Scientist: The target is a CMP/dCMP-type deaminase domain-containing protein from Bacillales: MRTDYCQKLKVKAVIYRGNRIVGAGTNRPINPCDGVQCHHDGHCINTVHAEAAALMEAGEKAQGAYMRVTHEPCHQCRKMIIAAGIKRVYFEHKKHDSLNELYKGDVEWLTS

The starting antibody Fv, numbered sequentially along each chain, is: VH: QITLKESGPTLVKPTQTLTLTCTVSGFSLTDHSVHWIRQPPGKALEWLGVIHKKGITDYNAAFMSRLTITKDNSKNQVVLTMNNMDPVDTATYYCARAAPGDMDIDYWGQGTLVTVSS VL: DIQMTQSPSSLSASVGDRVTITCKASQDIKDFLAWYQQKPGKAPKLLIYDASTRFTGVPDRFSGSGYGTDFTFTISSLQPEDIATYFCQQFISYPYTFGQGTKLEIK

In silico complex, binder last:
Amino acid sequence: MRTDYCQKLKVKAVIYRGNRIVGAGTNRPINPCDGVQCHHDGHCINTVHAEAAALMEAGEKAQGAYMRVTHEPCHQCRKMIIAAGIKRVYFEHKKHDSLNELYKGDVEWLTS
Amino acid sequence: QITLKESGPTLVKPTQTLTLTCTVSGFSLTDHSVHWIRQPPGKALEWLGVIHKKGITDYNAAFMSRLTITKDNSKNQVVLTMNNMDPVDTATYYCARAAPGDMDIDYWGQGTLVTVSS
Amino acid sequence: DIQMTQSPSSLSASVGDRVTITCKASQDIKDFLAWYQQKPGKAPKLLIYDASTRFTGVPDRFSGSGYGTDFTFTISSLQPEDIATYFCQQFISYPYTFGQGTKLEIK
């Protein structure tokens, strides 16, 4: 059955400045997900990542902001987080991505 | 079977420090955050704070000046310490776990009523 | 802090009735919302998370919907064991906050 949600993993991200939320998102498929056609080499290729969705909502307000995310951002999301000027990222679930070591930036990456 | 159980004193005098212990079973504190929530008699639930898998804490600003949450992963225990108790702090206190790698709460303890009176 | 307002505060219904409870957030919480059932003297039990997803073991007569600020919880056919107080809760930001509850009774 096709759904409006990625069938493999739900990720949540929230960006805030002080106590104010400036962006939030979950990973969502661009096209309806059937769990099969959405994957290439074991990765879901049909989703906007929660971090990306949150950053798009926050816009320029992401500069200097903090992010909470359920899962460790992948290297592609790290690039966007760094470029947006996020200062600190808290993530609860470590997720292996060997390329992450290349993308530290001026960001504090903290497991919570 | 996932369980959380709150234990500690049921009666505390004003100004005293409350210490409650949450003992968990069926999951590891290295895999789940644990929250403390209370419910004053006849009133809405109030979130007190959380201790995350790696020991970082977040507290409700309304309580943070007198609230400390700690844990011992090897003993499966999470400890709530609340200073300077007042009769308005009379409530049922719950510990609860977060879903794996998630922000939402899935399982709660049965709760323990703490009465603050002279 | 994000305020969660439930309606109604109490509700009386017959077995077999469709029951609807609403919850309104004071700001956009996306789908970061949970519904709990709490029976007298017992801990809350999670029924619905992410606004519309049933937790493991929850009967399919329970459902949730909504996005943003307005959320609905429905029991499609009320059963005698459904007597309880029901709460919504937002989990998008600390402090987590709860609706004041809806007490459901069988008439």

Colleague: All structures and outcomes here are computed predictions, plausible but unconfirmed by measurement.

Scientist: What happens with heavy p.Lys54Thr, heavy p.Gly101Ser and light p.Ile92Tyr together?

Colleague: Heavy Lys54 rests against target Thr111 and Ser112, with a backbone hydrogen bond to the latter. Heavy Gly101 grazes target Thr70, His71 and His93, and light Ile92 sits on target Val14 and Ile21. The variant ranks far lower, so the start remains the parent. No reliable bound arrangement emerges, leaving no way to assign blame among the substitutions.

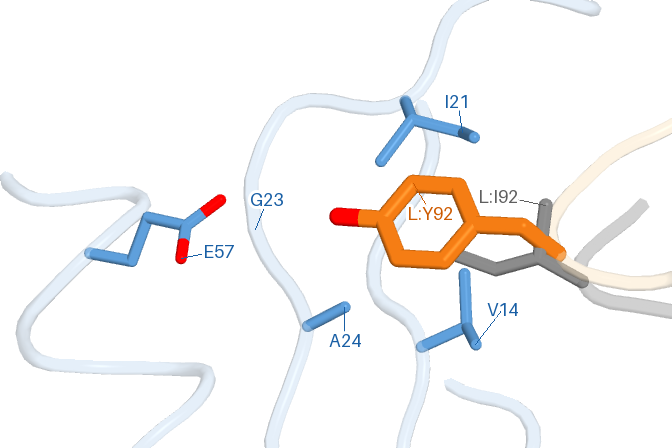
Light p.Ile92Tyr near target Val14 and Ile21, with the old side chain gray, the new one orange and target residues blue. Only one of the repeated predictions is pictured each time, with dashes for its possible hydrogen bonds; the text goes by what most predictions agree on, which may be fewer bonds.

Scientist: What about light p.Ser93Gly?

Colleague: This CDR-L3 serine lies against target Ile21. Predicted affinity rises sharply, and the variant becomes the parent. Glycine only brushes target Tyr16 and Ile21, while heavy Met103 gains contact with target Val14. Glycine's backbone freedom may let the neighboring loops settle better onto this hydrophobic patch.

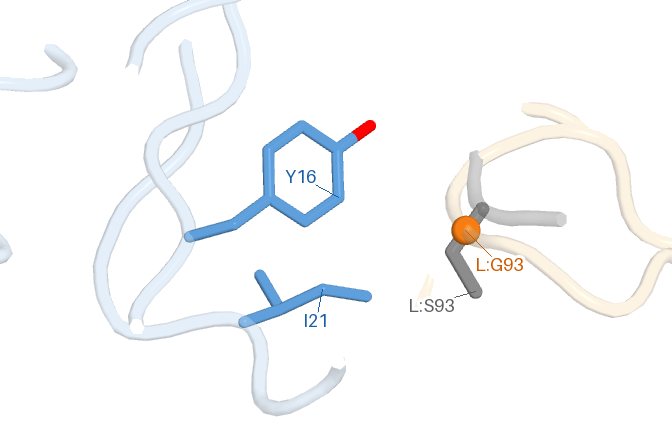
Light p.Ser93Gly beside target Tyr16 and Ile21.

Scientist: And heavy p.Ile56Arg?

Colleague: The isoleucine, in CDR-H2, leans on target Tyr90. The substitution is predicted to stabilize the complex and is carried forward. Arginine keeps that contact, while heavy Met103 reaches target Val69 and light Tyr67 settles against target Arg28. Arginine can lie along an aromatic ring with its charge exposed to water, which may suit this site, though the contacts give no definite explanation.

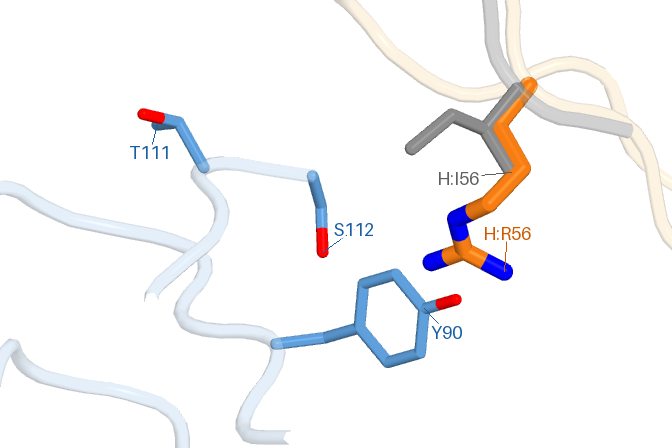
Heavy p.Ile56Arg with target Tyr90, Thr111 and Ser112.

Scientist: How does light p.Phe91Arg fare?

Colleague: In the parent, this CDR-L3 ring lies against target Lys12. Predicted affinity falls steeply, so phenylalanine stays. Arginine puts a positive charge near that lysine, and heavy Asp102 loses its salt bridge to it. Repulsion between like charges is the likely cause.

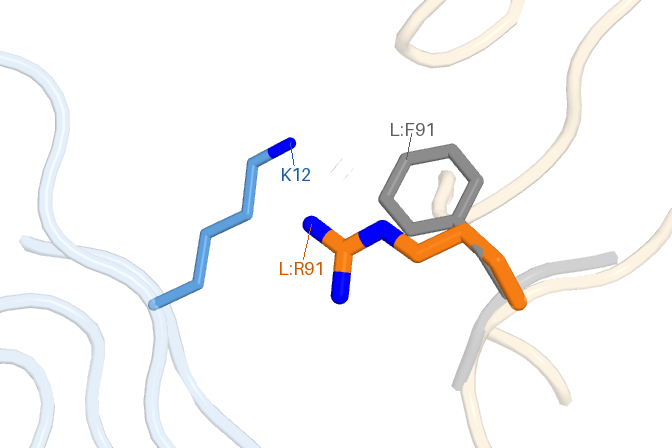
Light p.Phe91Arg next to target Lys12.

Scientist: What does heavy p.Met103Phe do?

Colleague: This CDR-H3 methionine nestles among target Lys12, Arg68, Val69 and Thr70. The variant ranks about level with the parent and is not kept. Phenylalanine covers those residues and Val14, and the loop gains backbone hydrogen bonds with target Arg68, Glu92 and His93. However, heavy Asp102 loses its salt bridge to target Lys12, and heavy His52 leaves target Ser112. The site seems to accept another large hydrophobic residue, with gains and losses cancelling.

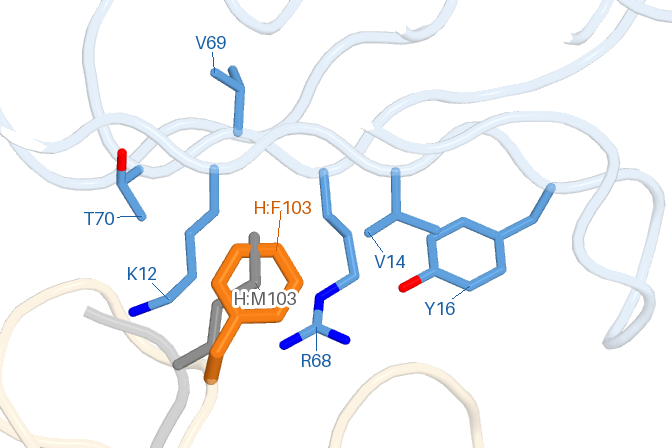
Heavy p.Met103Phe among target Lys12, Val14, Arg68, Val69 and Thr70.

Scientist: And heavy p.Met103Asp, at the same position?

Colleague: It replaces the same methionine, lying between target Lys12 and the stretch from Arg68 to Thr70. This is predicted to destabilize the complex severely, and the parent stands. Aspartate merely skims target Thr70. Heavy Asp102 again loses its salt bridge, and CDR-H2 loses contacts with target Thr111 and Ser112. Despite the positive charges nearby, the position apparently needs nonpolar bulk: lysine and arginine have long hydrocarbon stems that methionine or phenylalanine can cover.

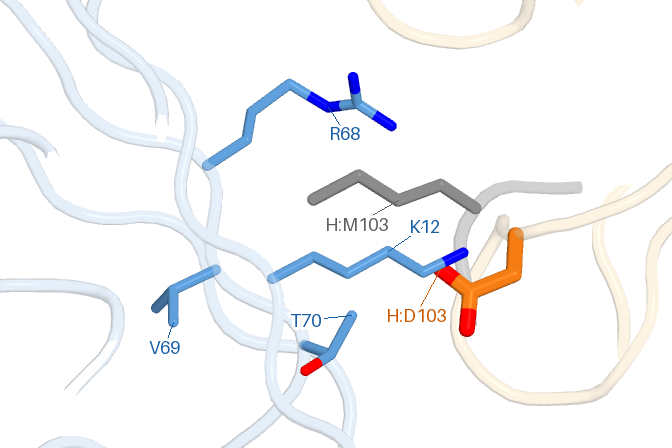
Heavy p.Met103Asp with target Lys12, Arg68, Val69 and Thr70.

Scientist: What comes of light p.Phe55Asn?

Colleague: This CDR-L2 phenylalanine has no consistent contact with the target. Predicted affinity is essentially unchanged, and the parent is retained. Asparagine finds no lasting partner either, which probably explains the indifference.

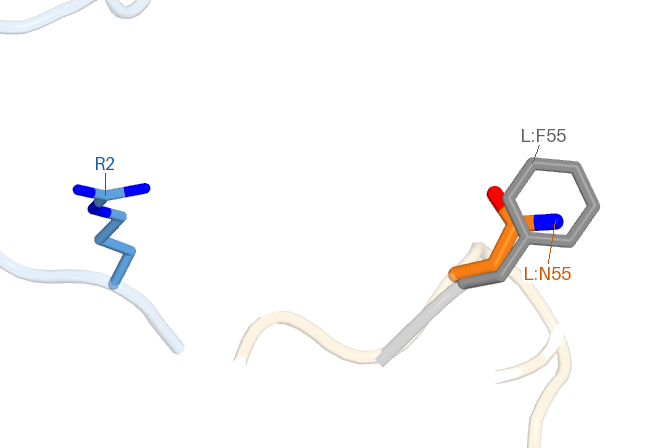
Light p.Phe55Asn, shown with target Arg2.

Scientist: How about heavy p.Gly101Ile?

Colleague: The CDR-H3 glycine is just within reach of target Thr70, His71, Glu92 and His93. The ranking hardly moves, so glycine stays. Isoleucine fits against target Gln7, Thr70, His71 and His93, and heavy Lys53 gains a salt bridge to target Glu92. Meanwhile heavy His52, light Tyr67 and light Phe91 lose packing contacts. There seems to be room here, but filling it may loosen the fit elsewhere.

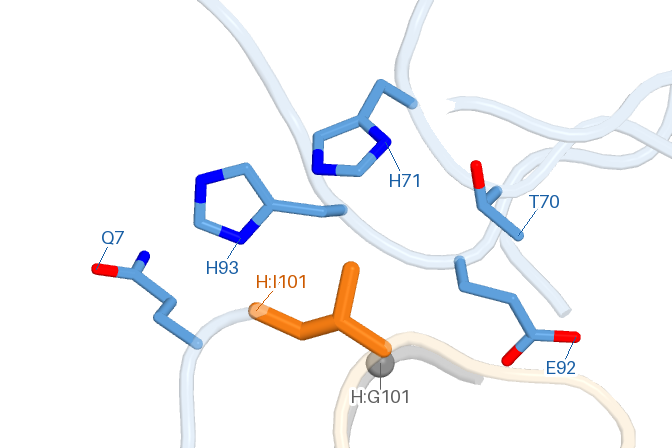
Heavy p.Gly101Ile near target Gln7, Thr70, His71 and His93.

Scientist: What happens with heavy p.Lys53Leu, heavy p.Lys54His and light p.Tyr96Asp together?

Colleague: Both CDR-H2 lysines touch target Ser112 and pair with it through backbone hydrogen bonds. Heavy Lys53 also bonds to the backbone of target Glu92, and heavy Lys54 touches target Thr111. Light Tyr96, in CDR-L3, grazes target Arg68. This variant ranks higher and becomes the parent.

Leucine now lies against target Glu92 and His93. Histidine keeps its predecessor's contacts, takes over the bond to the Glu92 backbone and reaches target Lys94. The aspartate has no stable target partner. Heavy His52 gains a hydrogen bond to target Glu92, as does heavy Arg56 to target Ser112, although losses include the salt bridge from light Asp31 to target Lys10. A better seated CDR-H2 is a plausible explanation, but no single substitution can take the credit.

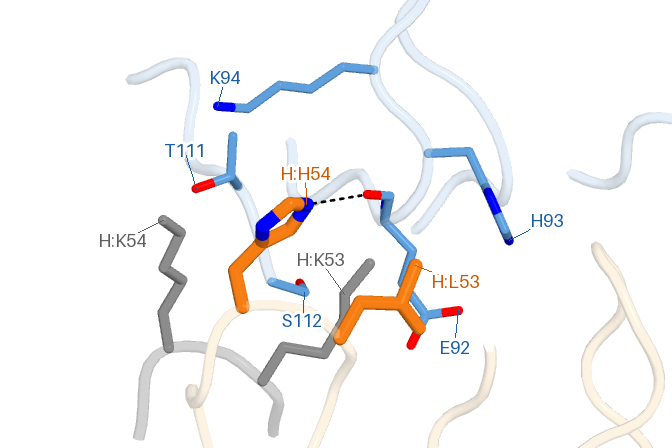
Heavy p.Lys54His and p.Lys53Leu with target Glu92, His93, Lys94, Thr111 and Ser112.

Scientist: What about light p.Phe32Glu?

Colleague: This CDR-L1 ring covers target Lys12, Val14 and Ala24, all on strands. Predicted affinity falls a long way, and the substitution is dropped. The variant has no dependable binding geometry, so its contacts are unknown. Glutamate might pair with the lysine, but it probably cannot replace a ring over a largely nonpolar surface, where burying charge is costly.

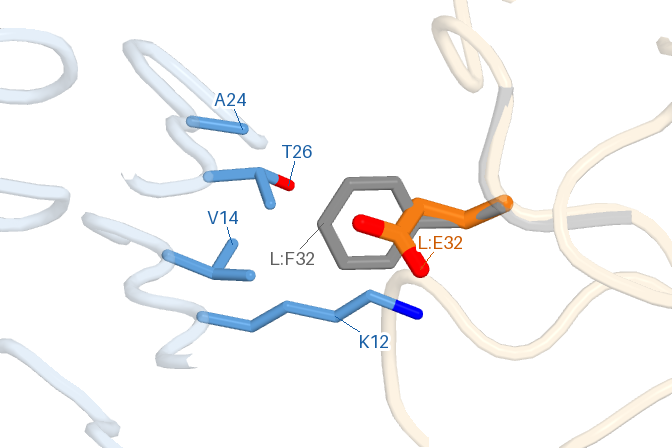
Light p.Phe32Glu, overlaid on the parent's pose, with target Lys12, Val14, Ala24 and Thr26.

Scientist: And light p.Tyr49Trp?

Colleague: This framework tyrosine rests on target Arg2. The variant ranks lower, so tyrosine remains. Tryptophan lies against target Lys10 instead, and light Phe91 gains contact with target Lys12. The larger ring may fit poorly beside Arg2, and the new contacts apparently do not compensate.

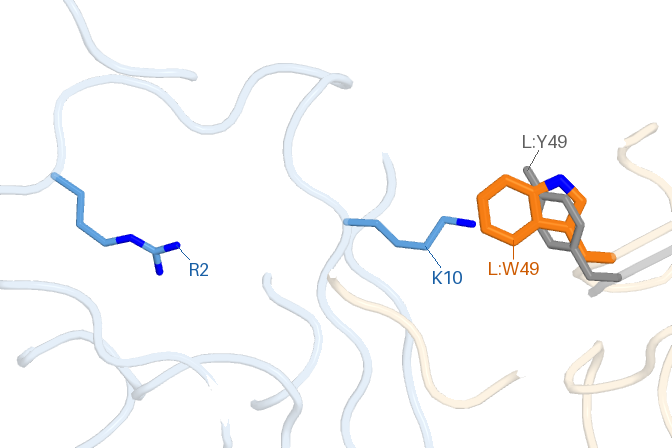
Light p.Tyr49Trp with target Arg2 and Lys10.

Scientist: How does heavy p.His52Tyr compare?

Colleague: The CDR-H2 histidine touches target Glu92 and Ser112 and hydrogen-bonds to the glutamate. Predicted affinity holds roughly steady, and the parent stays. Tyrosine touches both residues without that bond. Heavy Leu53 and His54 also lose their hold on Glu92, while His54 gains a bond to the Ser112 backbone. The loop seems able to trade contacts at little cost.

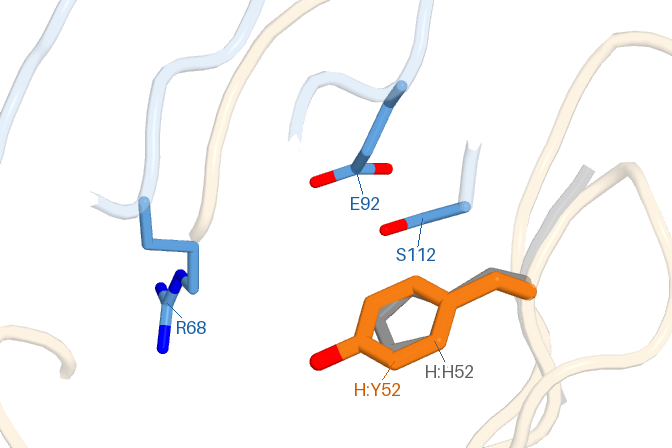
Heavy p.His52Tyr near target Arg68, Glu92 and Ser112.

Scientist: What do heavy p.Leu53Lys, heavy p.Asp104Phe and light p.Tyr94Pro do in combination?

Colleague: Heavy Leu53 contacts target Glu92 and His93, heavy Asp104 in CDR-H3 forms a salt bridge with target Arg2, and light Tyr94 in CDR-L3 lies along target Arg68. The combination is predicted to destabilize the complex greatly and is set aside.

Lysine bonds to the backbones of target Glu92 and Ser112, while heavy His52 and His54 lose their bonds to Glu92. Phenylalanine gives up the salt bridge and only grazes target Lys12, and proline meets target Tyr16 instead of Arg68. Any of these changes could matter, and their shares cannot be separated.

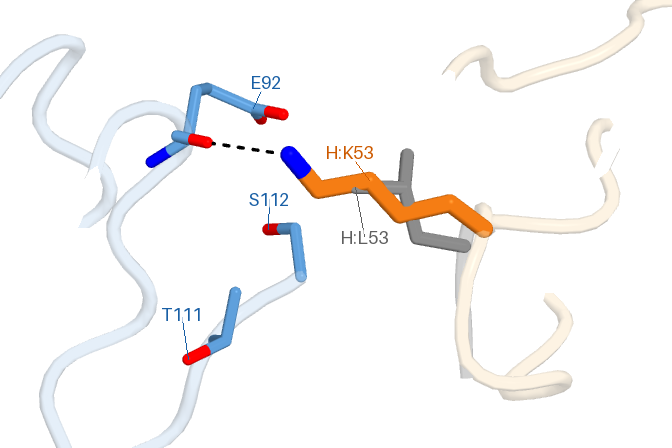
Heavy p.Leu53Lys, with the parent overlaid on the variant's pose, near target Glu92, Thr111 and Ser112.

Scientist: What about heavy p.His54Lys alone?

Colleague: The histidine touches target Lys94, Thr111 and Ser112 and bonds to the backbones of Glu92 and Ser112. The variant ranks about the same, so histidine is retained. Lysine preserves the contacts with Thr111 and Ser112 but not the others, and heavy Pro100 loses touch with target Met1. This suggests that the histidine is not essential to the gain made by the variant that introduces it.

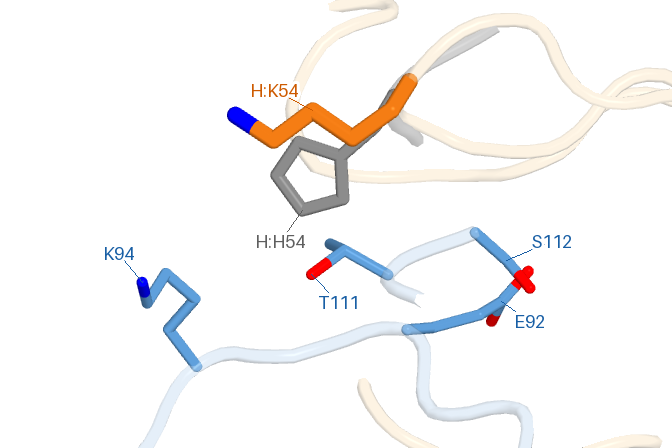
Heavy p.His54Lys with target Glu92, Lys94, Thr111 and Ser112.

Scientist: And heavy p.His52Tyr with heavy p.Leu53Lys and light p.Lys30Tyr?

Colleague: Heavy His52 bonds to target Glu92 and touches Ser112, and heavy Leu53 meets target Glu92 and His93. Light Lys30, in CDR-L1, rests on target Ala24 and forms a salt bridge with Glu57 on a target helix. Predicted affinity falls sharply, leaving the parent in place.

Heavy Tyr52 keeps only the Ser112 contact, heavy Lys53 bonds to target His93 and the Glu92 backbone, and heavy His54 loses its own bond there. Light Tyr30 touches Ala24 and Glu57 but cannot form the salt bridge. Since heavy p.His52Tyr is neutral alone, the cost probably comes from the other substitutions or from their combination with it.

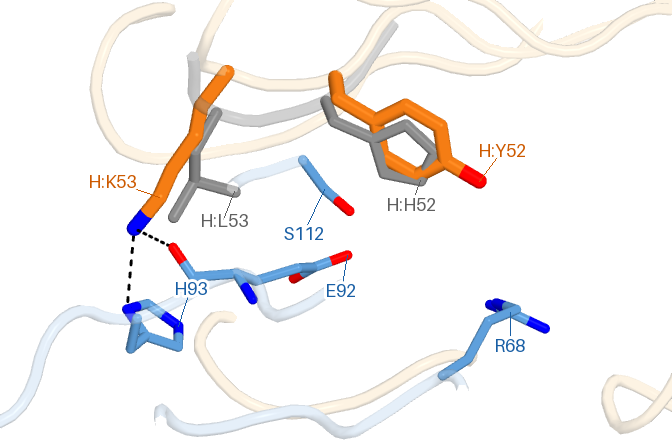
Heavy p.Leu53Lys and p.His52Tyr with target Arg68, Glu92, His93 and Ser112.

Scientist: Which design ranks highest overall?

Colleague: The one carrying light p.Ser93Gly and p.Tyr96Asp with heavy p.Lys53Leu, p.Lys54His and p.Ile56Arg. It ranks far higher than the start, and its interface is predicted with confidence. Its sequence is: VH: QITLKESGPTLVKPTQTLTLTCTVSGFSLTDHSVHWIRQPPGKALEWLGVIHLHGRTDYNAAFMSRLTITKDNSKNQVVLTMNNMDPVDTATYYCARAAPGDMDIDYWGQGTLVTVSS VL: DIQMTQSPSSLSASVGDRVTITCKASQDIKDFLAWYQQKPGKAPKLLIYDASTRFTGVPDRFSGSGYGTDFTFTISSLQPEDIATYFCQQFIGYPDTFGQGTKLEIK

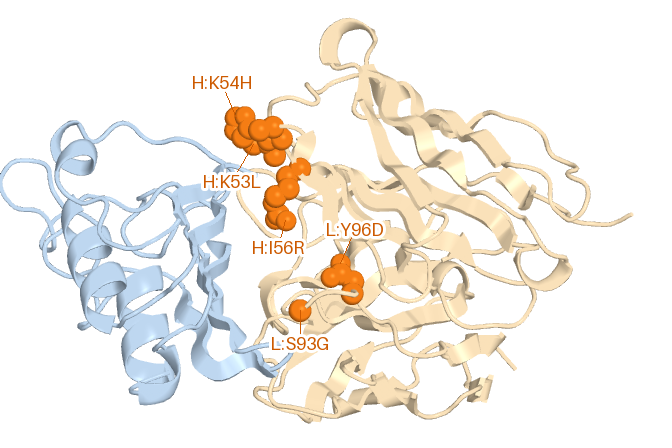
The whole final complex, with the target pale blue, the binder pale orange and side chains that differ from the start as orange spheres.

Scientist: So what does this target want from a binder?

Colleague: The predictions favor nonpolar cover around target Lys12 and Val14, supplied by light Phe32, light Ile92 and methionine or phenylalanine at heavy 103, with glycine at light 93. Acidic residues complement the nearby positive charges: light Asp50 pairs with target Lys10 and Lys12, heavy Asp102 with Arg2 and Lys12, and heavy Asp104 with Arg2. Light Tyr49 is preferred to tryptophan beside target Arg2.

In CDR-H2, they favor heavy Arg56 against target Tyr90 and a loop that holds target Glu92 and Ser112, with some latitude at heavy 52 and 54. Heavy Leu53, heavy Asp104, light Lys30 and light Tyr94 look worth keeping, though that evidence comes from combined substitutions. The clearest things to avoid are a positive charge at light 91, beside target Lys12, and acidic residues in place of the hydrophobic side chains at light 32 and heavy 103.